Designing a Minibinder for Endoribonuclease YbeY

The surface that this binder covers on YbeY, an endoribonuclease from Gammaproteobacteria, is formed by several strands, a neighboring helix and the loops around them. It mixes exposed hydrophobic side chains with charged ones.

The target sequence is: MTAAASELERLDLDVQYALEPCPGLPDEARFQRWVLAALDGAGHPGEAALALRLVAEEEGRALNHAWRGKDYPTNVLSFPFEQPPGLDTPLPELGDLVVCAPVVAREAREQGKAEADHWAHLVVHGVLHLLGHDHQNDAEADVMEDLERRVLADLGIADPYRDDEQ

The starting binder, 90 residues long, is: MHVVVRFEDENGKPRTLEADIEEELDLKDADGEPLKLVTLRLRYNGVTFLSRFPVSEKRLLKKIRRHLRVVERVFGIGEAVEELLAKIAQ

Predicted starting complex, target first:
């Protein structure tokens, strides 16, 4: 048994492969590693529970339309579990992520990124959203991107925002 | 769907645990199973837990149970939670 096995016991991750098998899909161990890294980087070391659903374009488009009113598949959708106002008890349930695998593959190719690195970035990004981070303005985007860089660096993954700087 | 459990707490005070479950989307997943976008609203003791999630029909009850465990953990009302689940499963 390893230290990684002990950390896996604190994470209840439900990975759902809701698509035909295709090359390049990460296995559950990779997803667990990426989610745990995001939780640690965000200062959430306790128990956590979430679902991660991998989908093809048709389902991704329909969910994005139903959830955000946009009729196109997006790379990742977050469905956060919302804490009630005035309740400060730490909640292990974080919510659900939906990742559209064909969009991930296309974006990695277009951006010249290793597909596995792009998967890791989008999973980290989605977990931070479930934890309440946002990027609706420049200040929030800067904070979230800096956190993503730190988490990905801990995973040995190159800065996904490198092209935004000189 | 609206489901209500009425009970007395340990002090004999009347309490109500409520669930409102709304389903939308007329879709099927890659396996041909009905897929739903569910809005779940749980109310207890003036507190509302709100969540919205995609779920295959065959997994819906398990997903609702996960959310009810949060309410159970926060308020210690396990018997009422199990009764609510039983009513939802009917």
């Amino acid at each position: 048994m390893t230290a990684a096995a002990s950390e896996l016991e604190r994470l209840d991750l439900d990975v759902q492969y809701a698509l035909e098998p295709c090359p390049g899909l990460p296995d559950e161990a990779r997803f667990q590693r990426w989610v745990l890294a995001a939780l640690d980087g965000a200062g959430h070391p306790g128990e956590a529970a979430l679902a991660l659903r991998l989908v093809a374009e048709e389902e991704g488009r329909a969910l994005n339309h139903a959830w955000r009113g946009k009729d196109y598949p997006t790379n990742v959708l977050s469905f956060p579990f919302e804490q009630p106002p005035g309740l400060d008890t730490p909640l292990p349930e974080l919510g659900d992520l939906v990742v559209c695998a064909p969009v991930v593959a296309r974006e990695a190719r277009e951006q010249g990124k290793a597909e596995a690195d792009h998967w890791a970035h989008l999973v980290v990004h989605g977990v931070l959203h479930l934890l309440g981070h946002d990027h609706q303005n420049d200040a929030e985007a800067d904070v979230m991107e800096d956190l993503e860089r730190r988490v990905l660096a801990d995973l040995g993954i190159a800065d996904p925002y490198r092209d935004d700087e000189q | 769907m609206h489901v209500v459990v009425r009970f007395e707490d340990e002090n004999g005070k009347p309490r109500t645990l409520e669930a409102d479950i709304e389903e939308e989307l007329d879709l099927k997943d890659a396996d041909g199973e009905p897929l739903k976008l569910v809005t779940l609203r749980l109310r207890y003791n003036g507190v509302t837990f709100l969540s919205r999630f995609p779920v295959s029909e065959k997994r819906l009850l398990k997903k609702i149970r996960r959310h009810l465990r949060v309410v159970e953990r926060v308020f210690g009302i396990g018997e009422a939670v199990e009764e609510l689940l039983a009513k939802i499963a009917q």

Every structure here is a model, and every gain, loss or lack of change is computed rather than measured. Each round applies one or two swaps to the working design, the best binder so far, and is compared with it.

The first round is A30Y + V47Y. The binder's Ala30, in a loop, touches the target's Leu19, while its Val47, on a strand, touches the target's Pro84. Predicted affinity rises, and both swaps enter the working design. Tyr30 spans the target's Ala18, Leu19 and Glu20, and Tyr47 reaches Leu87 as well as Pro84. The broad rings probably cover more of these target loops, though the credit cannot be divided between them.

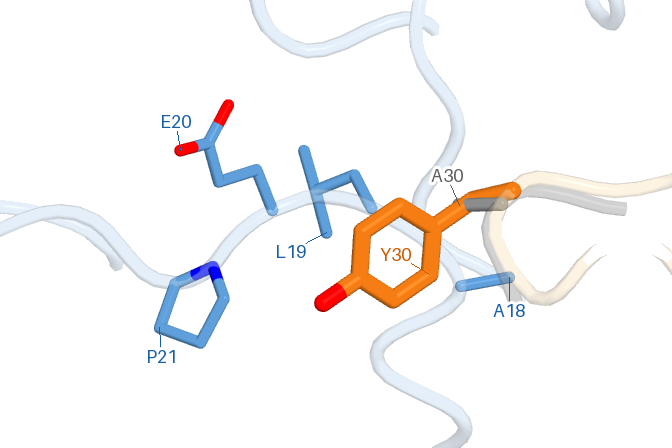
A30Y beside the target's Ala18, Leu19, Glu20 and Pro21, with the old side chain gray, the new one orange and target residues blue. These views use one predicted model apiece and draw its polar contacts as dashes; some don't hold up in repeat predictions, and the text doesn't count them.

N11E alters a binder loop residue that has no lasting contact with the target. Computed binding is essentially unchanged, and Asn11 stays. The glutamate finds no partner either, which probably explains why its charge matters little.

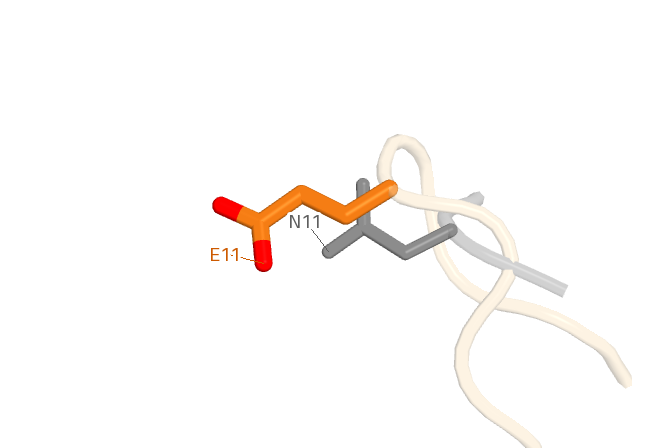
N11E, with no target residue near enough to be drawn.

Next comes L25I, at a binder loop leucine resting on Ala66 of the target helix. The predicted effect is neutral, so Leu25 remains. Isoleucine meets the same alanine, suggesting that either hydrophobic shape serves.

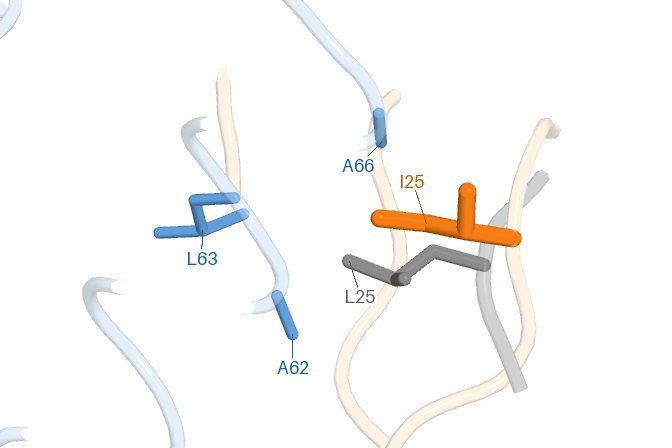
L25I with the target's Ala62, Leu63 and Ala66.

R59Q + R73N replaces two arginines on the binder helix, which form salt bridges with the target's Asp14 and Glu47, respectively. Predicted affinity holds level, and neither swap is kept. Neither new side chain makes a steady contact, so these two ion pairs appear dispensable here, perhaps because water competes well for exposed charges.

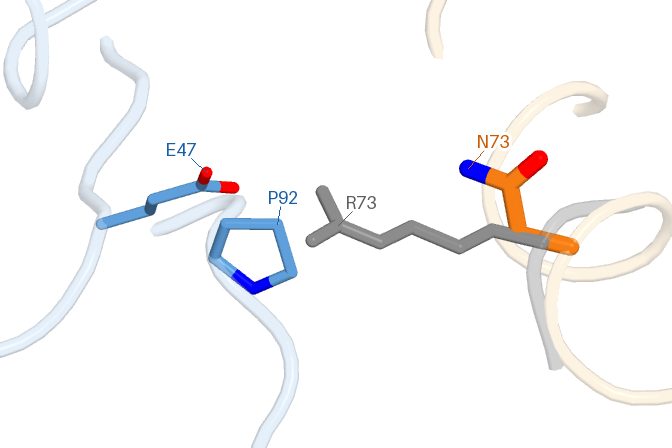
R73N with the target's Glu47 and Pro92.

Y30N + K63V changes the binder tyrosine lying over target residues Ala18 to Glu20, along with a binder helix lysine paired with the target's Asp96. Computed binding goes down, and the pair is discarded. Asn30 touches only Leu19, and Val63 has no regular partner. Reduced loop coverage, the change beside Asp96, or both could be responsible.

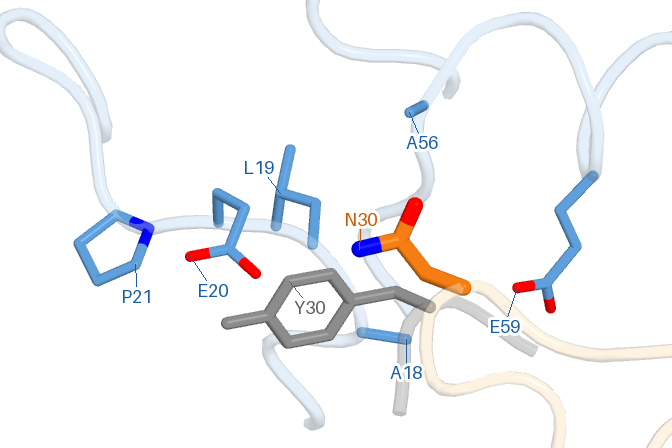
Y30N with the target's Ala18 to Pro21, Ala56 and Glu59.

Y30D changes that same tyrosine alone, again starting from its contacts with the target's Ala18, Leu19 and Glu20. The variant underperforms in silico, so Tyr30 stays. Aspartate leaves this loop and hydrogen bonds to the target backbone at Ala56, Glu58 and Glu59, bringing its negative charge close to that of Glu59. Lost ring packing and charge repulsion probably outweigh the new bonds.

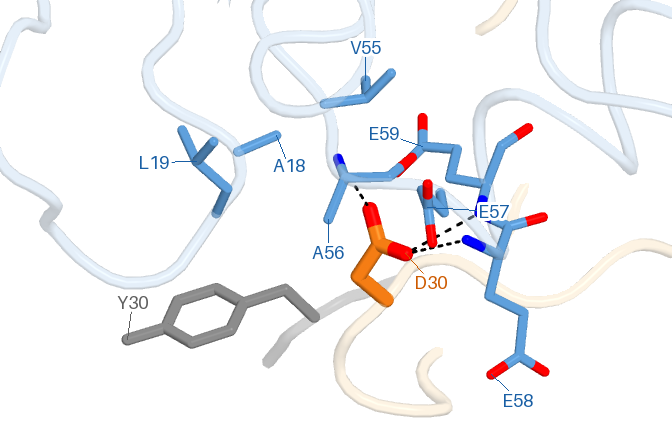
Y30D with the target's Ala18, Leu19 and Val55 to Glu59.

Y47W + S51E alters two residues on one binder strand: Tyr47 lies against the target's Pro84 and Leu87, and Ser51 against its Phe81. Predicted affinity falls sharply, and both swaps are dropped. Trp47 adds a contact with the target's Gly86, and Glu51 still meets Phe81. However, the binder's Phe49 loses Phe81, and its Leu50 loses a backbone hydrogen bond to the target's Glu82. Extra bulk, or a charge beside an aromatic ring, may dislodge the strand.

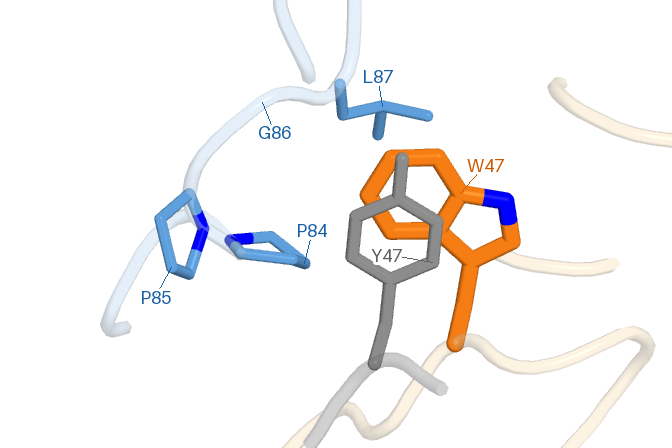
Y47W with the target's Pro84, Pro85, Gly86 and Leu87.

Y47M + S51G revisits the binder residues that touch the target's Pro84, Leu87 and Phe81. Computed binding scarcely moves, leaving the working design as it is. Met47 keeps only Pro84, and Gly51 just grazes Phe81. Unless the swaps offset each other, neither the ring nor the serine side chain seems essential.

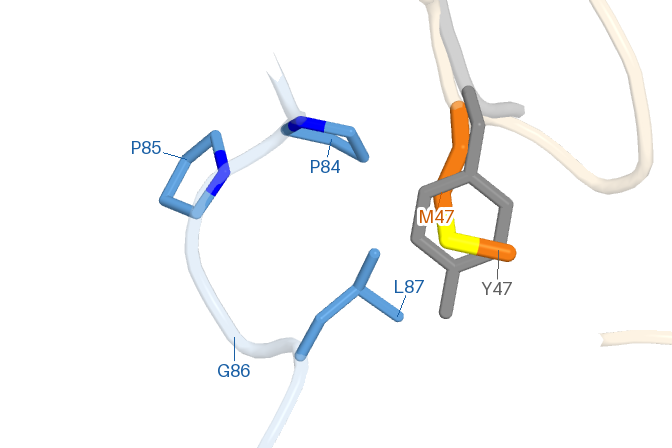
Y47M with the target loop from Pro84 to Leu87.

K63L replaces the binder lysine that forms a salt bridge with the target's Asp96. The predicted effect is negative, and the swap is set aside. Leucine merely brushes the target's Asp14, Gln16 and Asp96, while the binder's Phe49 loses the target's Phe81 and Leu91. An aliphatic side chain seems to offer this polar patch little in exchange for the ion pair.

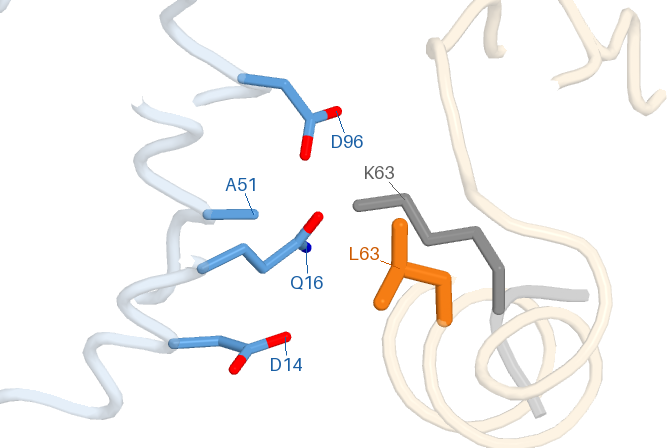
K63L with the target's Asp14, Gln16, Ala51 and Asp96.

L37Q + F49Y changes two binder strand residues. Leu37 touches the target's Ala66 and Phe79, and Phe49 sits among its Phe81, Pro84, Leu87 and Leu91. The pair is predicted to destabilize the complex severely and is not kept. Gln37 shifts to the target's Trp67. Tyr49 retains Phe81 and hydrogen bonds to the target's Glu82 backbone, but gives up its other three partners. Both swaps bring polar groups to hydrophobic surfaces, so either could carry the cost.

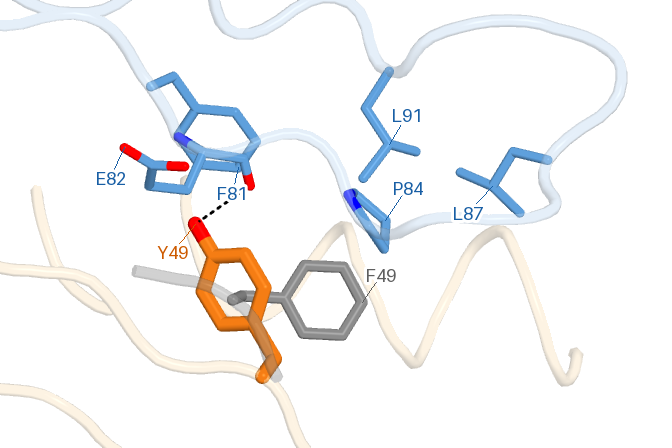
F49Y with the target's Phe81, Glu82, Pro84, Leu87 and Leu91.

V70N replaces a binder helix valine that contacts the target's Phe81 and Leu91. Computed binding goes up, and Asn70 joins the working design. It keeps only Leu91, while elsewhere the binder's Ser56 gains a hydrogen bond to the target's Arg53 and its Arg73 settles against the target's Pro92. Other contacts disappear, so the cause is unclear, although an amide may suit a position near the target's acidic Glu93.

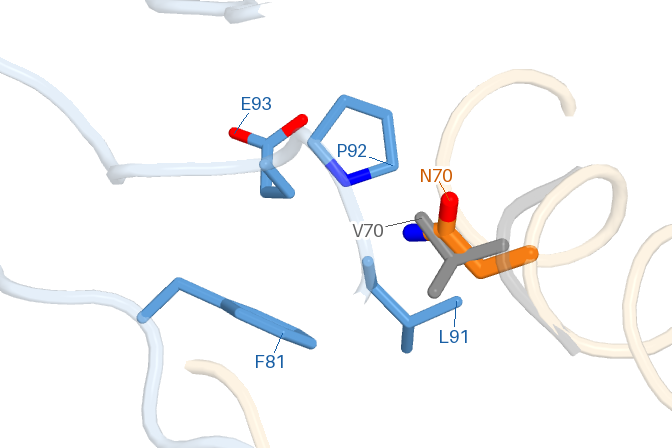
V70N with the target's Phe81, Leu91, Pro92 and Glu93.

In P54Y + N70P, the binder's Pro54 starts on a strand against the target's Leu63, Phe79 and Asp96, and its Asn70 against the target's Leu91. Predicted affinity falls steeply, so neither swap survives. Tyr54 keeps Leu63 and Phe79, reaches the target's Arg53 and hydrogen bonds to its Glu59, while Pro70 touches Phe81 and Leu91. Despite these contacts, the ring may crowd the interface, and proline, lacking a backbone amide hydrogen, may distort the binder helix.

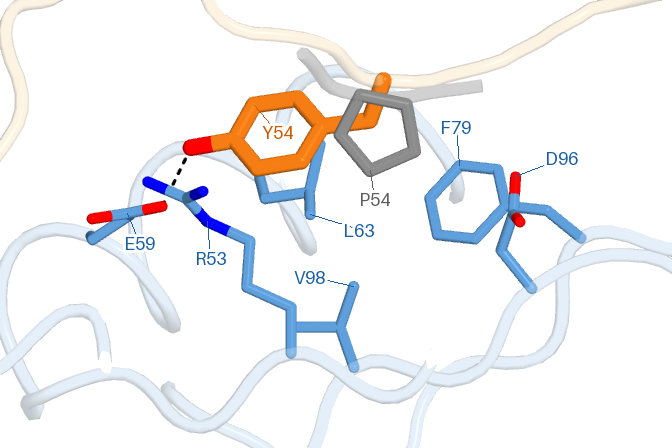
P54Y with the target's Arg53, Glu59, Leu63, Phe79, Asp96 and Val98.

K63Y returns to the binder lysine paired with the target's Asp96. This variant outperforms the working design in silico and takes its place. Tyr63 makes no persistent target contact, but the binder's Phe53 gains contacts with the target's Ala51 and Arg53. The benefit may be indirect, with the ring helping to seat neighboring residues in a way leucine does not. Losing the salt bridge therefore need not lower predicted affinity.

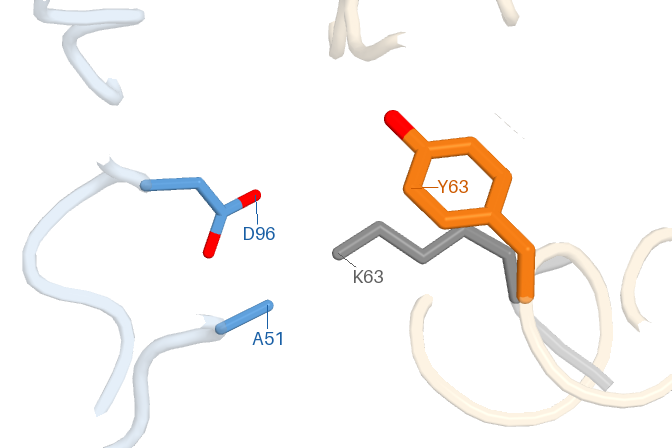
K63Y with the target's Ala51 and Asp96.

Y47E + P54F changes the binder tyrosine covering the target's Pro84, Gly86 and Leu87, and the binder proline now nestled among the target's Arg53, Leu63, Phe79 and Val98. The predicted effect is strongly negative, and both original residues stay. Glu47 hardly reaches its loop, and Phe54 trades Arg53 and Val98 for the target's Ala66 and Trp67. A charge probably suits the nonpolar loop poorly, and a ring may fit badly in the proline's place, but the two effects cannot be separated.

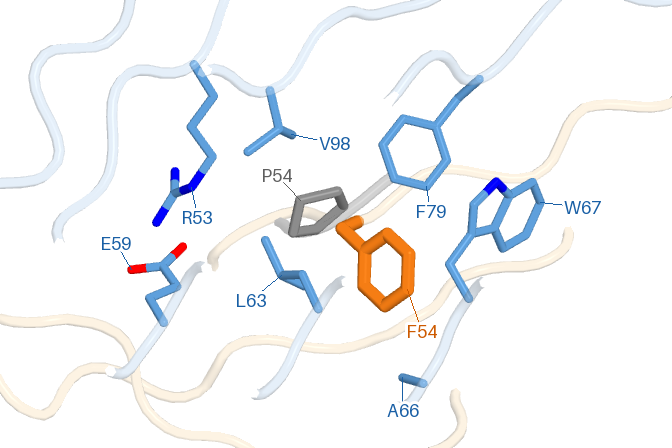
P54F with the target's Arg53, Glu59, Leu63, Ala66, Trp67, Phe79 and Val98.

L35I + R59F alters a binder strand leucine touching the target's Glu59 and a binder arginine that now only skims the target's Gln16. Computed binding goes down, and the pair is left behind. Ile35 keeps its contact, Phe59 finds no steady partner, and the binder's Asp29 loses a salt bridge with the target's Arg53. That loss may contribute, but the contacts do not show which swap is responsible.

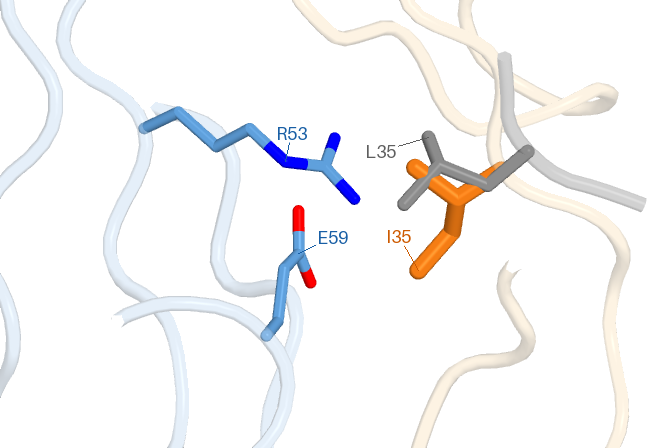
L35I with the target's Arg53 and Glu59.

R73V replaces the binder arginine that pairs with the target's Glu47 and leans on its Pro92. Predicted affinity falls drastically, and Arg73 stays. The variant has no reliably modelled binding position, so its contacts cannot be read. Since asparagine was tolerated here in an earlier background, the lost salt bridge is an incomplete explanation. A branched, nonpolar valine may be poorly suited to this helical position.

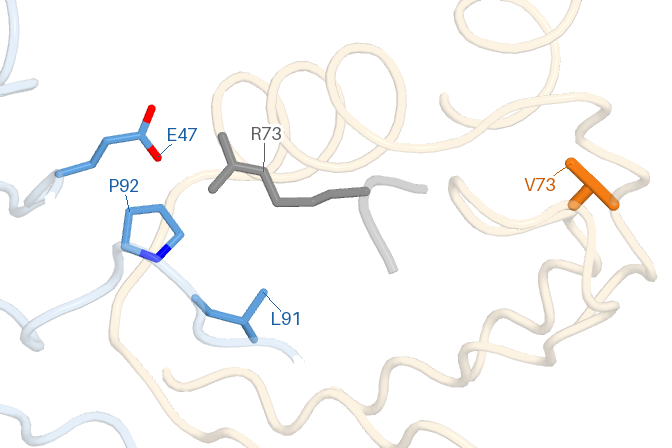
R73V, laid onto the working design's pose, with the target's Glu47, Leu91 and Pro92.

The best design overall carries A30Y + V47Y + K63Y + V70N. It far outperforms the starting binder in silico, and its interface is modelled with confidence.

Its sequence is: MHVVVRFEDENGKPRTLEADIEEELDLKDYDGEPLKLVTLRLRYNGYTFLSRFPVSEKRLLKYIRRHLRNVERVFGIGEAVEELLAKIAQ

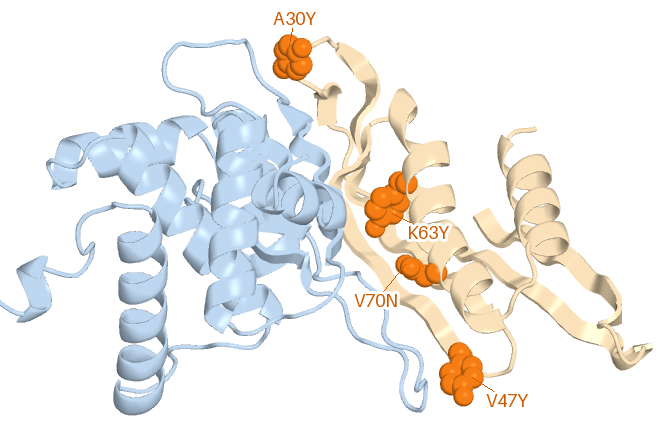
The final complex, with the target pale blue, the binder pale orange and the side chains that differ from the start as orange spheres.

The predictions favor a binder that covers this target's hydrophobic patches with well-fitted side chains. On the binder, that means an aromatic ring at position 30 over the target's Ala18 to Glu20, and tyrosine or perhaps methionine at 47 against the target's Pro84 loop. The binder's Phe49 covers the target's Pro84, Leu87 and Leu91, while its Leu37, Phe53 and compact Pro54 gather around the target's Phe79. The support for keeping positions 37, 49 and 54 comes only from paired swaps, and Phe53 is untested.

On the binder helix, the models favor tyrosine at 63, asparagine at 70, which ends up hydrogen bonded to the target's Glu93, and a polar residue such as arginine at 73. They argue against aspartate at binder position 30, leucine at 63 and valine at 73. Less certainly, they discourage glutamate at 47 or 51, tryptophan at 47, polar groups at 37 or 49, large rings at 54 and proline at 70. Throughout, an added hydrogen bond does not appear to make up for disturbed packing.